Designing a minibinder for a polymerase nucleotidyl transferase domain

This site poses a problem of mixed chemistry: aromatic rings lie among charged and polar side chains, and a partner has to cover the rings without leaving polar groups buried and unpaired. The target is a polymerase nucleotidyl transferase domain-containing protein from Candidatus Collierbacteria, and the design is a helical minibinder of 76 residues. All structures and outcomes here are predictions, with no experiment behind them.

Target sequence: MVKKTIKPNILKLVKQYGQLVKHKWPVDQVILFGSQAKGTTHEWSDIDICIVSPQFGKDFFDEKSQLRRLTDKISSKIEPTPMNPIALQSKYNTLSTEIRKYGIEVKI

Starting binder: NNPSSSSYLIEKFIEELKQQMDWRFTKLIAKGKISNPEEAQKKKAEFYKRLVKALRKGASESEAKERIRKFFKEFQ

Predicted complex (target, then binder):
């Protein structure tokens, strides 16, 4: 059986990153997803963090780049994903479907 | 090695490309520009598969972005 709990050190990094992002954008939600949320991690696993903001959705590549620049202050293992609240609810967005099913919201 | 590094970078671009396409598709639906979302989703999925194949065979990222722009203009 695979455990689906967040390791304390991962949770700390997610909270630190979310707080940093809130200085630059309004953040509706911070959601851990991927292997860390599913409990299928290995030593080199990325920390997949979805940042939900109504200001995202104009240019995914630019928004992801801006989020990536902030990871240097926290951890290079963080892989941020910008998300619009409308896109989060879309059934036509495959990643959003995974996040809704397996994602773990982290209060910032 | 260059081949391994090249494959990694293309695969990351492919993942990010899908996110941008899914978002643009979602916006068109919200604007009422897509009369048959299930049929359009099938067309988008088929287009994405062809685009990924082209990228893995050496098409440039700028060519892929232009093809995406043209694909979505059909819904205006």
């Amino acid at each position: 059986m695979v455990k689906k709990t967040i390791k304390p050190n991962i949770l700390k990094l997610v909270k630190q990153y979310g707080q940093l992002v809130k200085h630059k954008w309004p953040v509706d939600q911070v959601i851990l997803f991927g292997s860390q949320a599913k409990g299928t991690t290995h030593e080199w696993s990325d920390i997949d963090i979805c940042i939900v903001s109504p200001q995202f959705g104009k240019d995914f590549f630019d928004e992801k780049s801006q989020l990536r620049r902030l990871t240097d202050k926290i951890s290079s293992k963080i892989e941020p994903t910008p998300m619009n609240p409308i896109a989060l609810q879309s059934k036509y967005n495959t990643l959003s479907t995974e996040i809704r099913k397996y994602g773990i919201e982290v209060k910032i | 090695n260059n081949p391994s590094s090249s494959s990694y970078l293309i695969e990351k671009f492919i993942e990010e490309l899908k996110q941008q396409m899914d978002w643009r598709f979602t916006k068109l639906i919200a604007k009422g520009k897509i009369s048959n979302p299930e049929e359009a989703q099938k067309k988008k999925a088929e287009f994405y598969k062809r685009l990924v194949k082209a990228l893995r065979k050496g098409a440039s990222e700028s060519e892929a972005k232009e093809r995406i722009r043209k694909f979505f203009k059909e819904f205006q």

Each step edits the reference, meaning the best binder so far, and is compared with it.

What happens when D22S/W23D alters two neighbors in the binder's first helix?

Result: The pair is predicted to be strongly deleterious. In the starting binder, D22 rests against target N93 and hydrogen-bonds to the backbone of target T94, while W23 covers target G57, N84 and A87. The variant cannot be placed reliably, perhaps because it disturbs both sets of contacts at once.

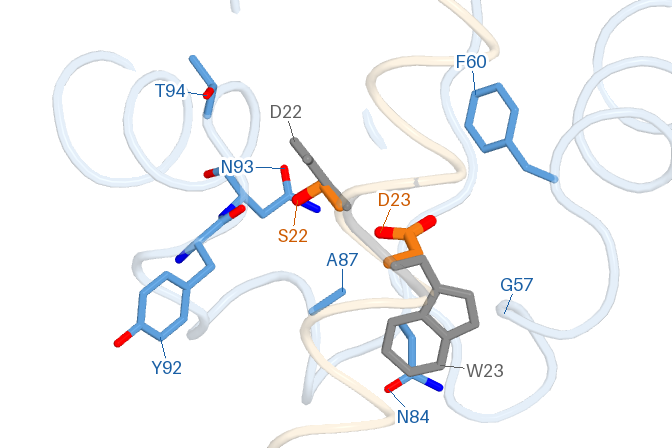
D22S/W23D laid onto the earlier pose, with old side chains gray, new ones orange, and target residues, including G57, A87, N93 and T94, blue. Throughout, dashed lines are the polar contacts of just the one model drawn; the description keeps to bonds found in a majority of the models.

How does the binder fare with two new lysines, Q20K/E38K?

Result: It underperforms badly in silico. Binder Q20 originally lies against target F60 and F61, and binder E38 forms a salt bridge with target K91 and a hydrogen bond with target Y92. No dependable complex emerges. Reversing the charge opposite K91 is one plausible cause, and putting a charge against the phenylalanines is another.

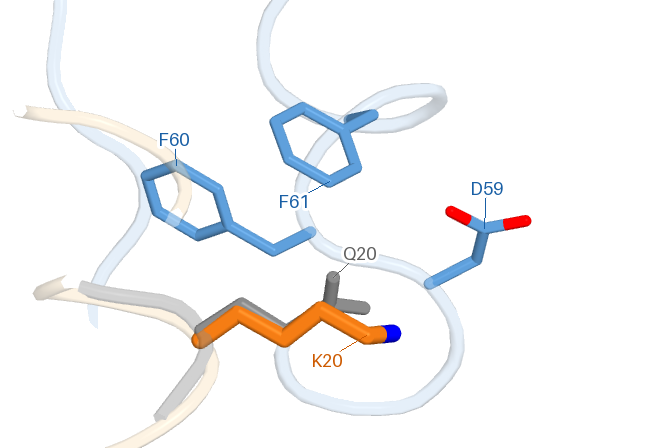
Q20K beside target D59, F60 and F61.

What does Y8R/W23N do to the first helix?

Result: It is predicted to be beneficial and becomes the reference. Binder position 8 has no stable contact before or after. N23 only grazes target G57, F60, A87 and N93, and binder T26 loses its hold on target S90. The tryptophan is evidently dispensable, but these contacts do not explain the gain.

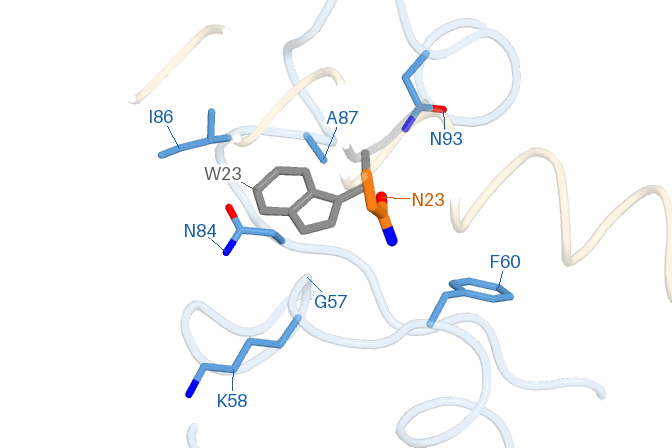
W23N among target G57, F60, N84, A87 and N93.

What follows from F13I/E16Q/K18R?

Result: The combination is computed to be highly unfavorable. In the reference, F13 meets target F61, K18 hydrogen-bonds to target T94, and E16 lies against target F60, F61 and K64 while pairing with R68. The variant has no trustworthy placement, possibly because an aromatic ring and a negative charge leave the same patch.

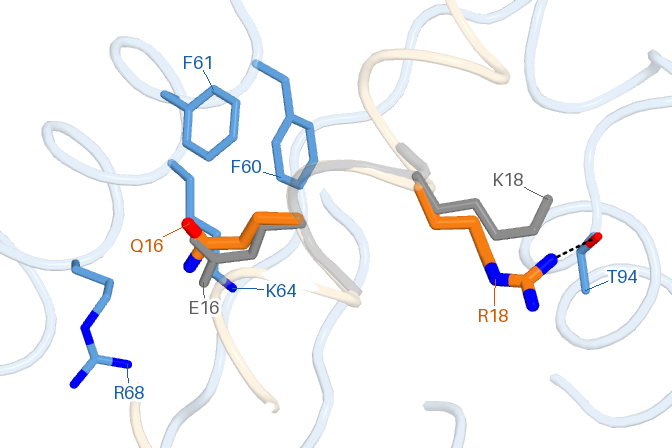
E16Q and K18R with target F60, F61, K64, R68 and T94.

How does K27I/I29M/K44Y compare with the reference?

Result: It underperforms in silico. Binder M29 keeps the contact with target Y92, I27 only skims target G57, and Y44 loses the lysine's faint contact with Y92. Hydrogen bonds to target S90 and N93 appear elsewhere, but binder P37 leaves Y92 and binder E38 loses its bonds to target K91 and Y92. Loosening the second helix may outweigh the gains.

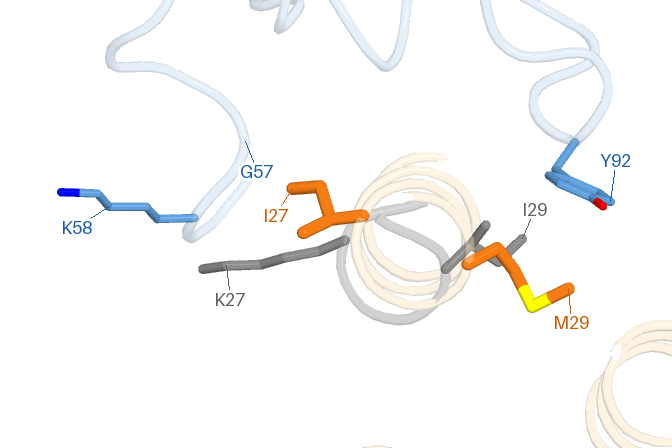
K27I and I29M near target G57, K58 and Y92.

What is the effect of replacing two acidic residues, D22F/E38D?

Result: The step is computed to be unfavorable. Binder F22 reaches beyond target N93 to A87, S90 and Y92, and new salt bridges form with target D46 and K64. However, the shorter D38 loses target K91 and Y92, and binder F25 and I29 also come off Y92. Uncovering that tyrosine is a likely cost.

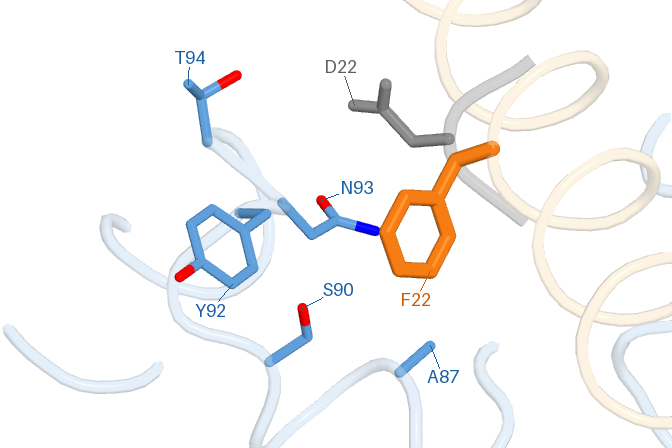
D22F with target A87, S90, Y92, N93 and T94.

Where does Q19G/N23A/I29Y lead?

Result: It is predicted to be severely deleterious, and the modelled arrangement becomes uncertain. Binder Q19 normally sits against target F60 and L95, N23 makes only glancing contacts, and I29 meets target Y92. Glycine removes a side chain and tends to destabilize helices, which makes Q19G a suspect, though it is not tested alone.

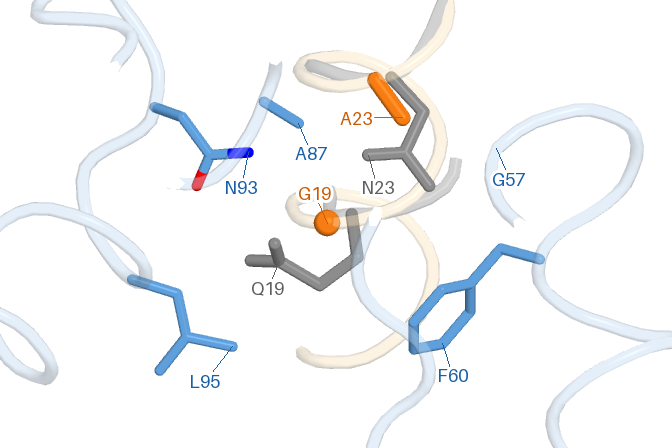
Q19G and N23A laid onto the earlier pose, near target G57, F60, N93 and L95.

What happens when P37A/E38N/Q41D reworks the binder's second helix?

Result: The variant outperforms the reference in silico, and all three edits are carried forward. Binder A37 and D41 still contact target Y92, and N38 keeps a hydrogen bond to it while giving up the salt bridge to target K91. That bridge therefore appears optional, although the contacts do not reveal which edit helps.

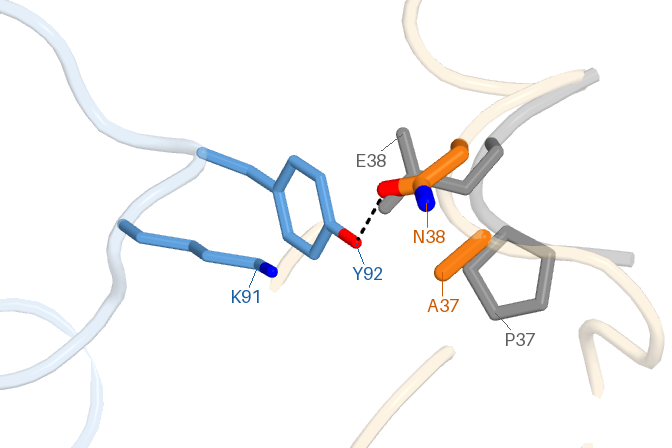
P37A and E38N beside target K91 and Y92.

How does the interface respond to E16D/T26L?

Result: The pair is computed to be favorable and joins the reference. Binder D16 stays against target F60, F61 and K64, but its salt bridge moves from target R68 to K64. Binder L26 meets target A87, S90 and Y92, where threonine met I86 and A87. Binder N23 also settles against target G57, and binder N38 hydrogen-bonds to target K91. Either the new charge pairing or leucine's larger nonpolar surface could be responsible.

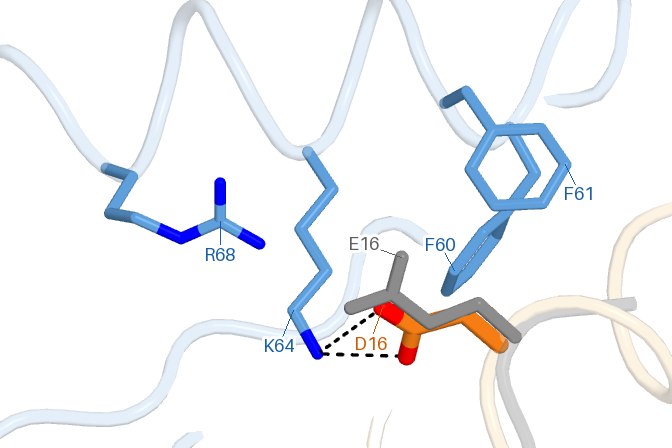
E16D with target F60, F61, K64 and R68.

What comes of A37V/S62E/I68V?

Result: It is predicted to be beneficial and becomes the reference. Binder V37 touches target Y92 as alanine did, positions 62 and 68 in the third helix remain without lasting target contacts, and the hydrogen bond to target K91 disappears. Valine may fit the ring better, or the other edits may act through the binder's own fold.

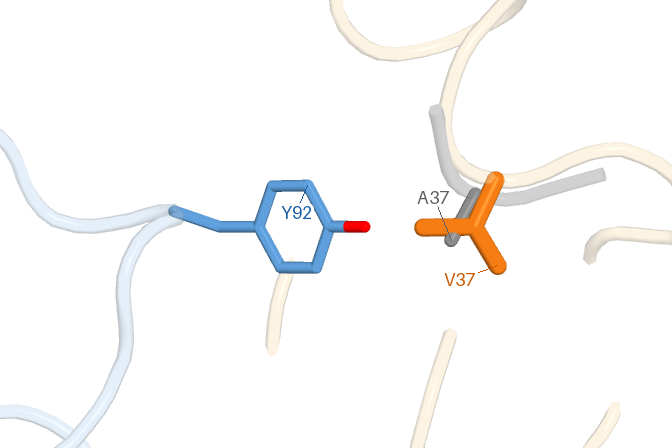
A37V next to target Y92.

How do two aliphatic replacements, F13V/K18L, fare?

Result: They underperform by a wide margin in silico, with no reliable docking. Valine offers target F61 less surface than binder F13 does, and leucine cannot reproduce the lysine's side-chain hydrogen bond to target T94. These positions also changed together earlier, so their separate importance remains unknown.

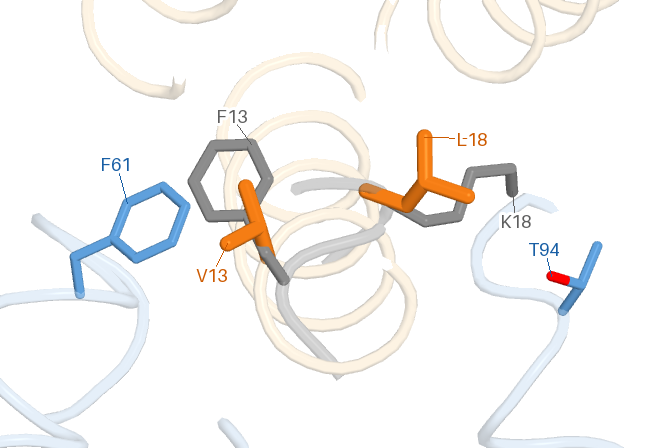
F13V/K18L laid onto the earlier pose, with target F61 and T94.

What does the pairing D22F/D41L do?

Result: It is computed to be very unfavorable. Binder F22 again spreads over target A87, S90, Y92 and N93, and L41 still touches Y92, but binder F25 loses Y92 and binder L26 loses S90. Phenylalanine may crowd its neighbors, or position 41 may need a polar side chain.

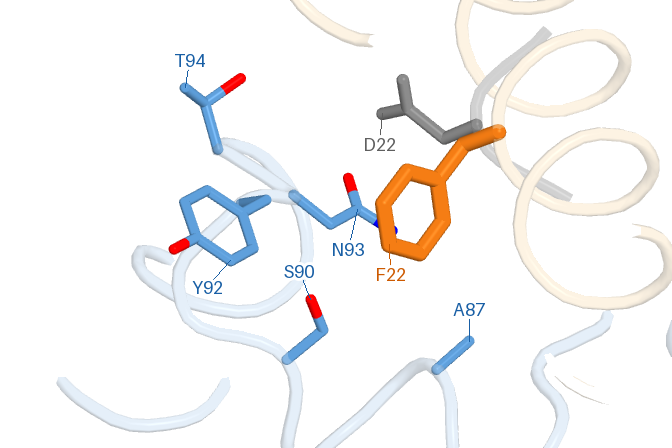
D22F among target A87, S90, Y92 and N93.

What if two polar residues become nonpolar, as in Q20L/D22A?

Result: The change is predicted to be strongly deleterious, leaving the binder's position unresolved. In the reference, Q20 both contacts target F60 and F61 and hydrogen-bonds to the F60 backbone, while D22 meets target N93. A leucine side chain cannot make that bond and alanine has little reach, so both edits may contribute.

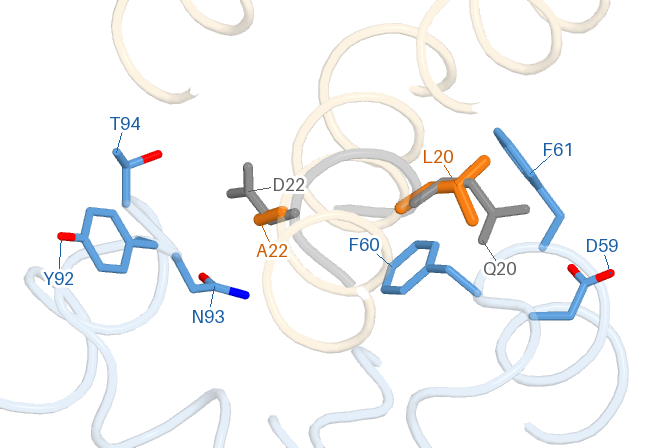
Q20L/D22A laid onto the earlier pose, near target F60, F61 and N93.

How does L17R/F25M/D41E turn out?

Result: It greatly underperforms in silico and yields no credible complex. Binder L17 ordinarily leans on target F61, while binder F25 and D41 touch target Y92. Both aromatic patches are thus disturbed, and a charged arginine in place of a nonpolar contact may be especially hard to accommodate.

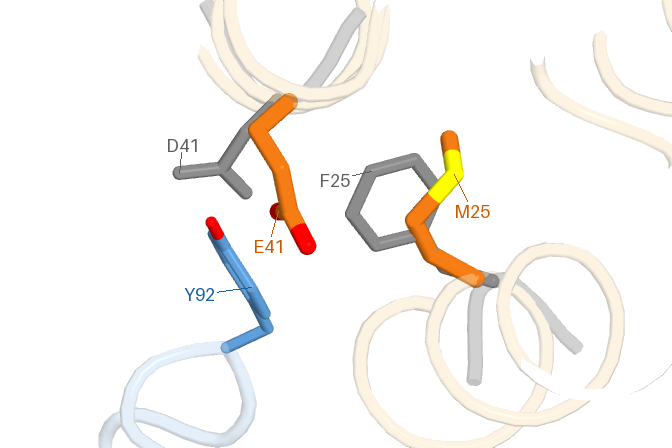
F25M and D41E laid onto the earlier pose, beside target Y92.

What happens when D16L/D41I removes two negative charges?

Result: The pair is computed to be sharply unfavorable, and no convincing placement is found. Leucine cannot keep binder D16's salt bridge to target K64, and isoleucine puts a nonpolar group where binder D41 met target Y92. The outcome echoes the D41L variant, though the lost salt bridge could also account for it.

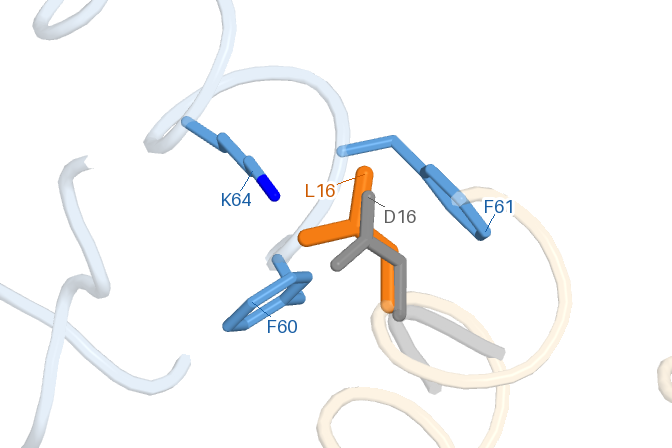
D16L laid onto the earlier pose, with target F60, F61 and K64.

What is the outcome of D22F/A59M?

Result: It is predicted to be neutral, and the reference stays. Binder position 59, in a loop, holds no target contact with either side chain. F22 again adds target A87, S90 and Y92 to its N93 contact, while binder L26 trades target S90 for I86 and binder I29 leaves Y92. Gains and losses may cancel. Unless M59 compensates, this suggests that E38D and D41L burdened the earlier D22F variants.

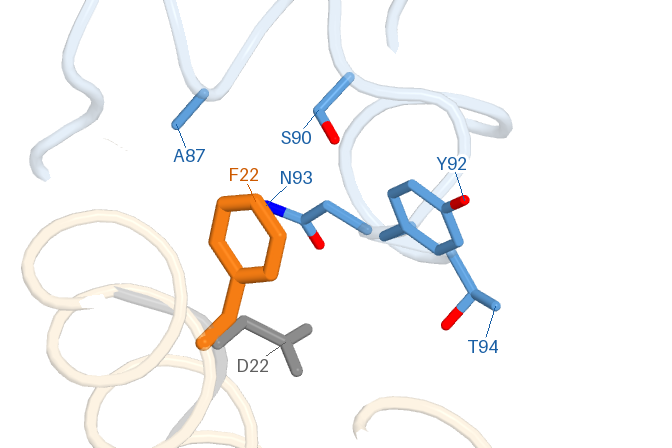
D22F shown with target A87, S90, Y92 and N93.

How does the binder take K18H/D22E?

Result: The variant underperforms heavily in silico. Binder H18 merely brushes target T94, where lysine made a hydrogen bond. E22 keeps the contact with target N93, but binder N38 loses its hydrogen bond to target Y92. The missing polar links plausibly explain the drop.

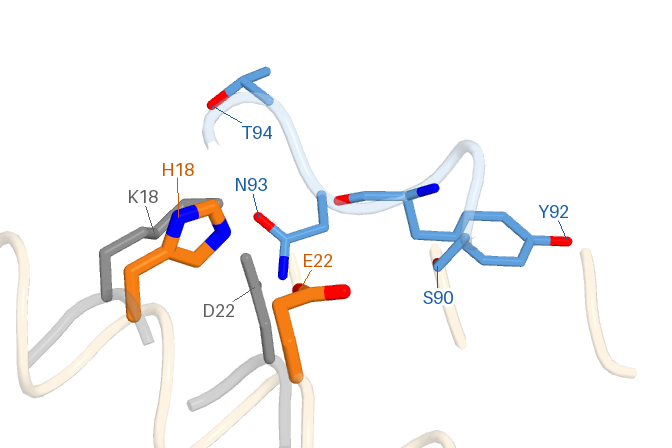
K18H/D22E near target S90, Y92, N93 and T94.

What does D16A/D22P/L26M bring?

Result: It is predicted to be highly deleterious, with no well-defined complex. Alanine forfeits the salt bridge to target K64, proline replaces the aspartate beside target N93, and methionine replaces the leucine against target A87 and S90. Proline also lacks the backbone hydrogen that a helix relies on, so it may distort the first helix.

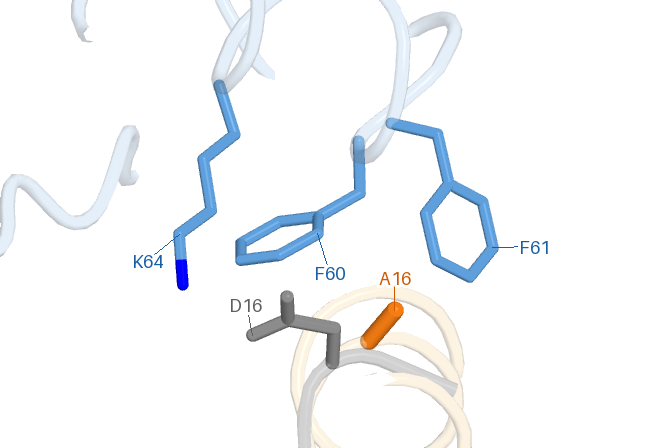
D16A laid onto the earlier pose, beside target F60, F61 and K64.

The best design overall carries Y8R/E16D/W23N/T26L/P37V/E38N/Q41D/S62E/I68V. It far outperforms the starting binder in silico, and its interface is predicted with confidence.

Final binder: NNPSSSSRLIEKFIEDLKQQMDNRFLKLIAKGKISNVNEADKKKAEFYKRLVKALRKGASEEEAKERVRKFFKEFQ

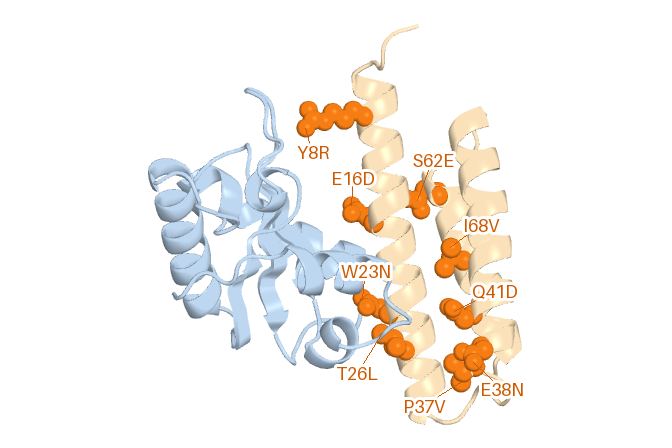
The whole final complex, with the target pale blue, the binder pale orange and side chains that differ from the start as orange spheres.

The predictions favor a binder that covers two aromatic patches and pairs with the polar groups around them. At target F60 and F61, that means nonpolar binder F13 and L17, glutamines at 19 and 20 that combine close contact with hydrogen bonds, and K65 from the third helix. Around this patch, binder D16 pairs with target K64, binder K18 hydrogen-bonds to target T94, and binder R8 and K12 pair with target D46, with K12 also reaching target E79.

At target Y92, the favored binder supplies nonpolar F25, I29 and V37 together with short, polar N38 and D41. Nearby, binder L26 covers target A87 and S90, and a modest asparagine suffices at binder position 23.

The predictions disfavor variants that put positive charge at binder positions 17 or 20, make 16 or 41 nonpolar, replace K18, lose the hydrogen bond from 38 to target Y92, or place glycine or proline within the first helix. Because the edits come in groups, each of these preferences is an inference.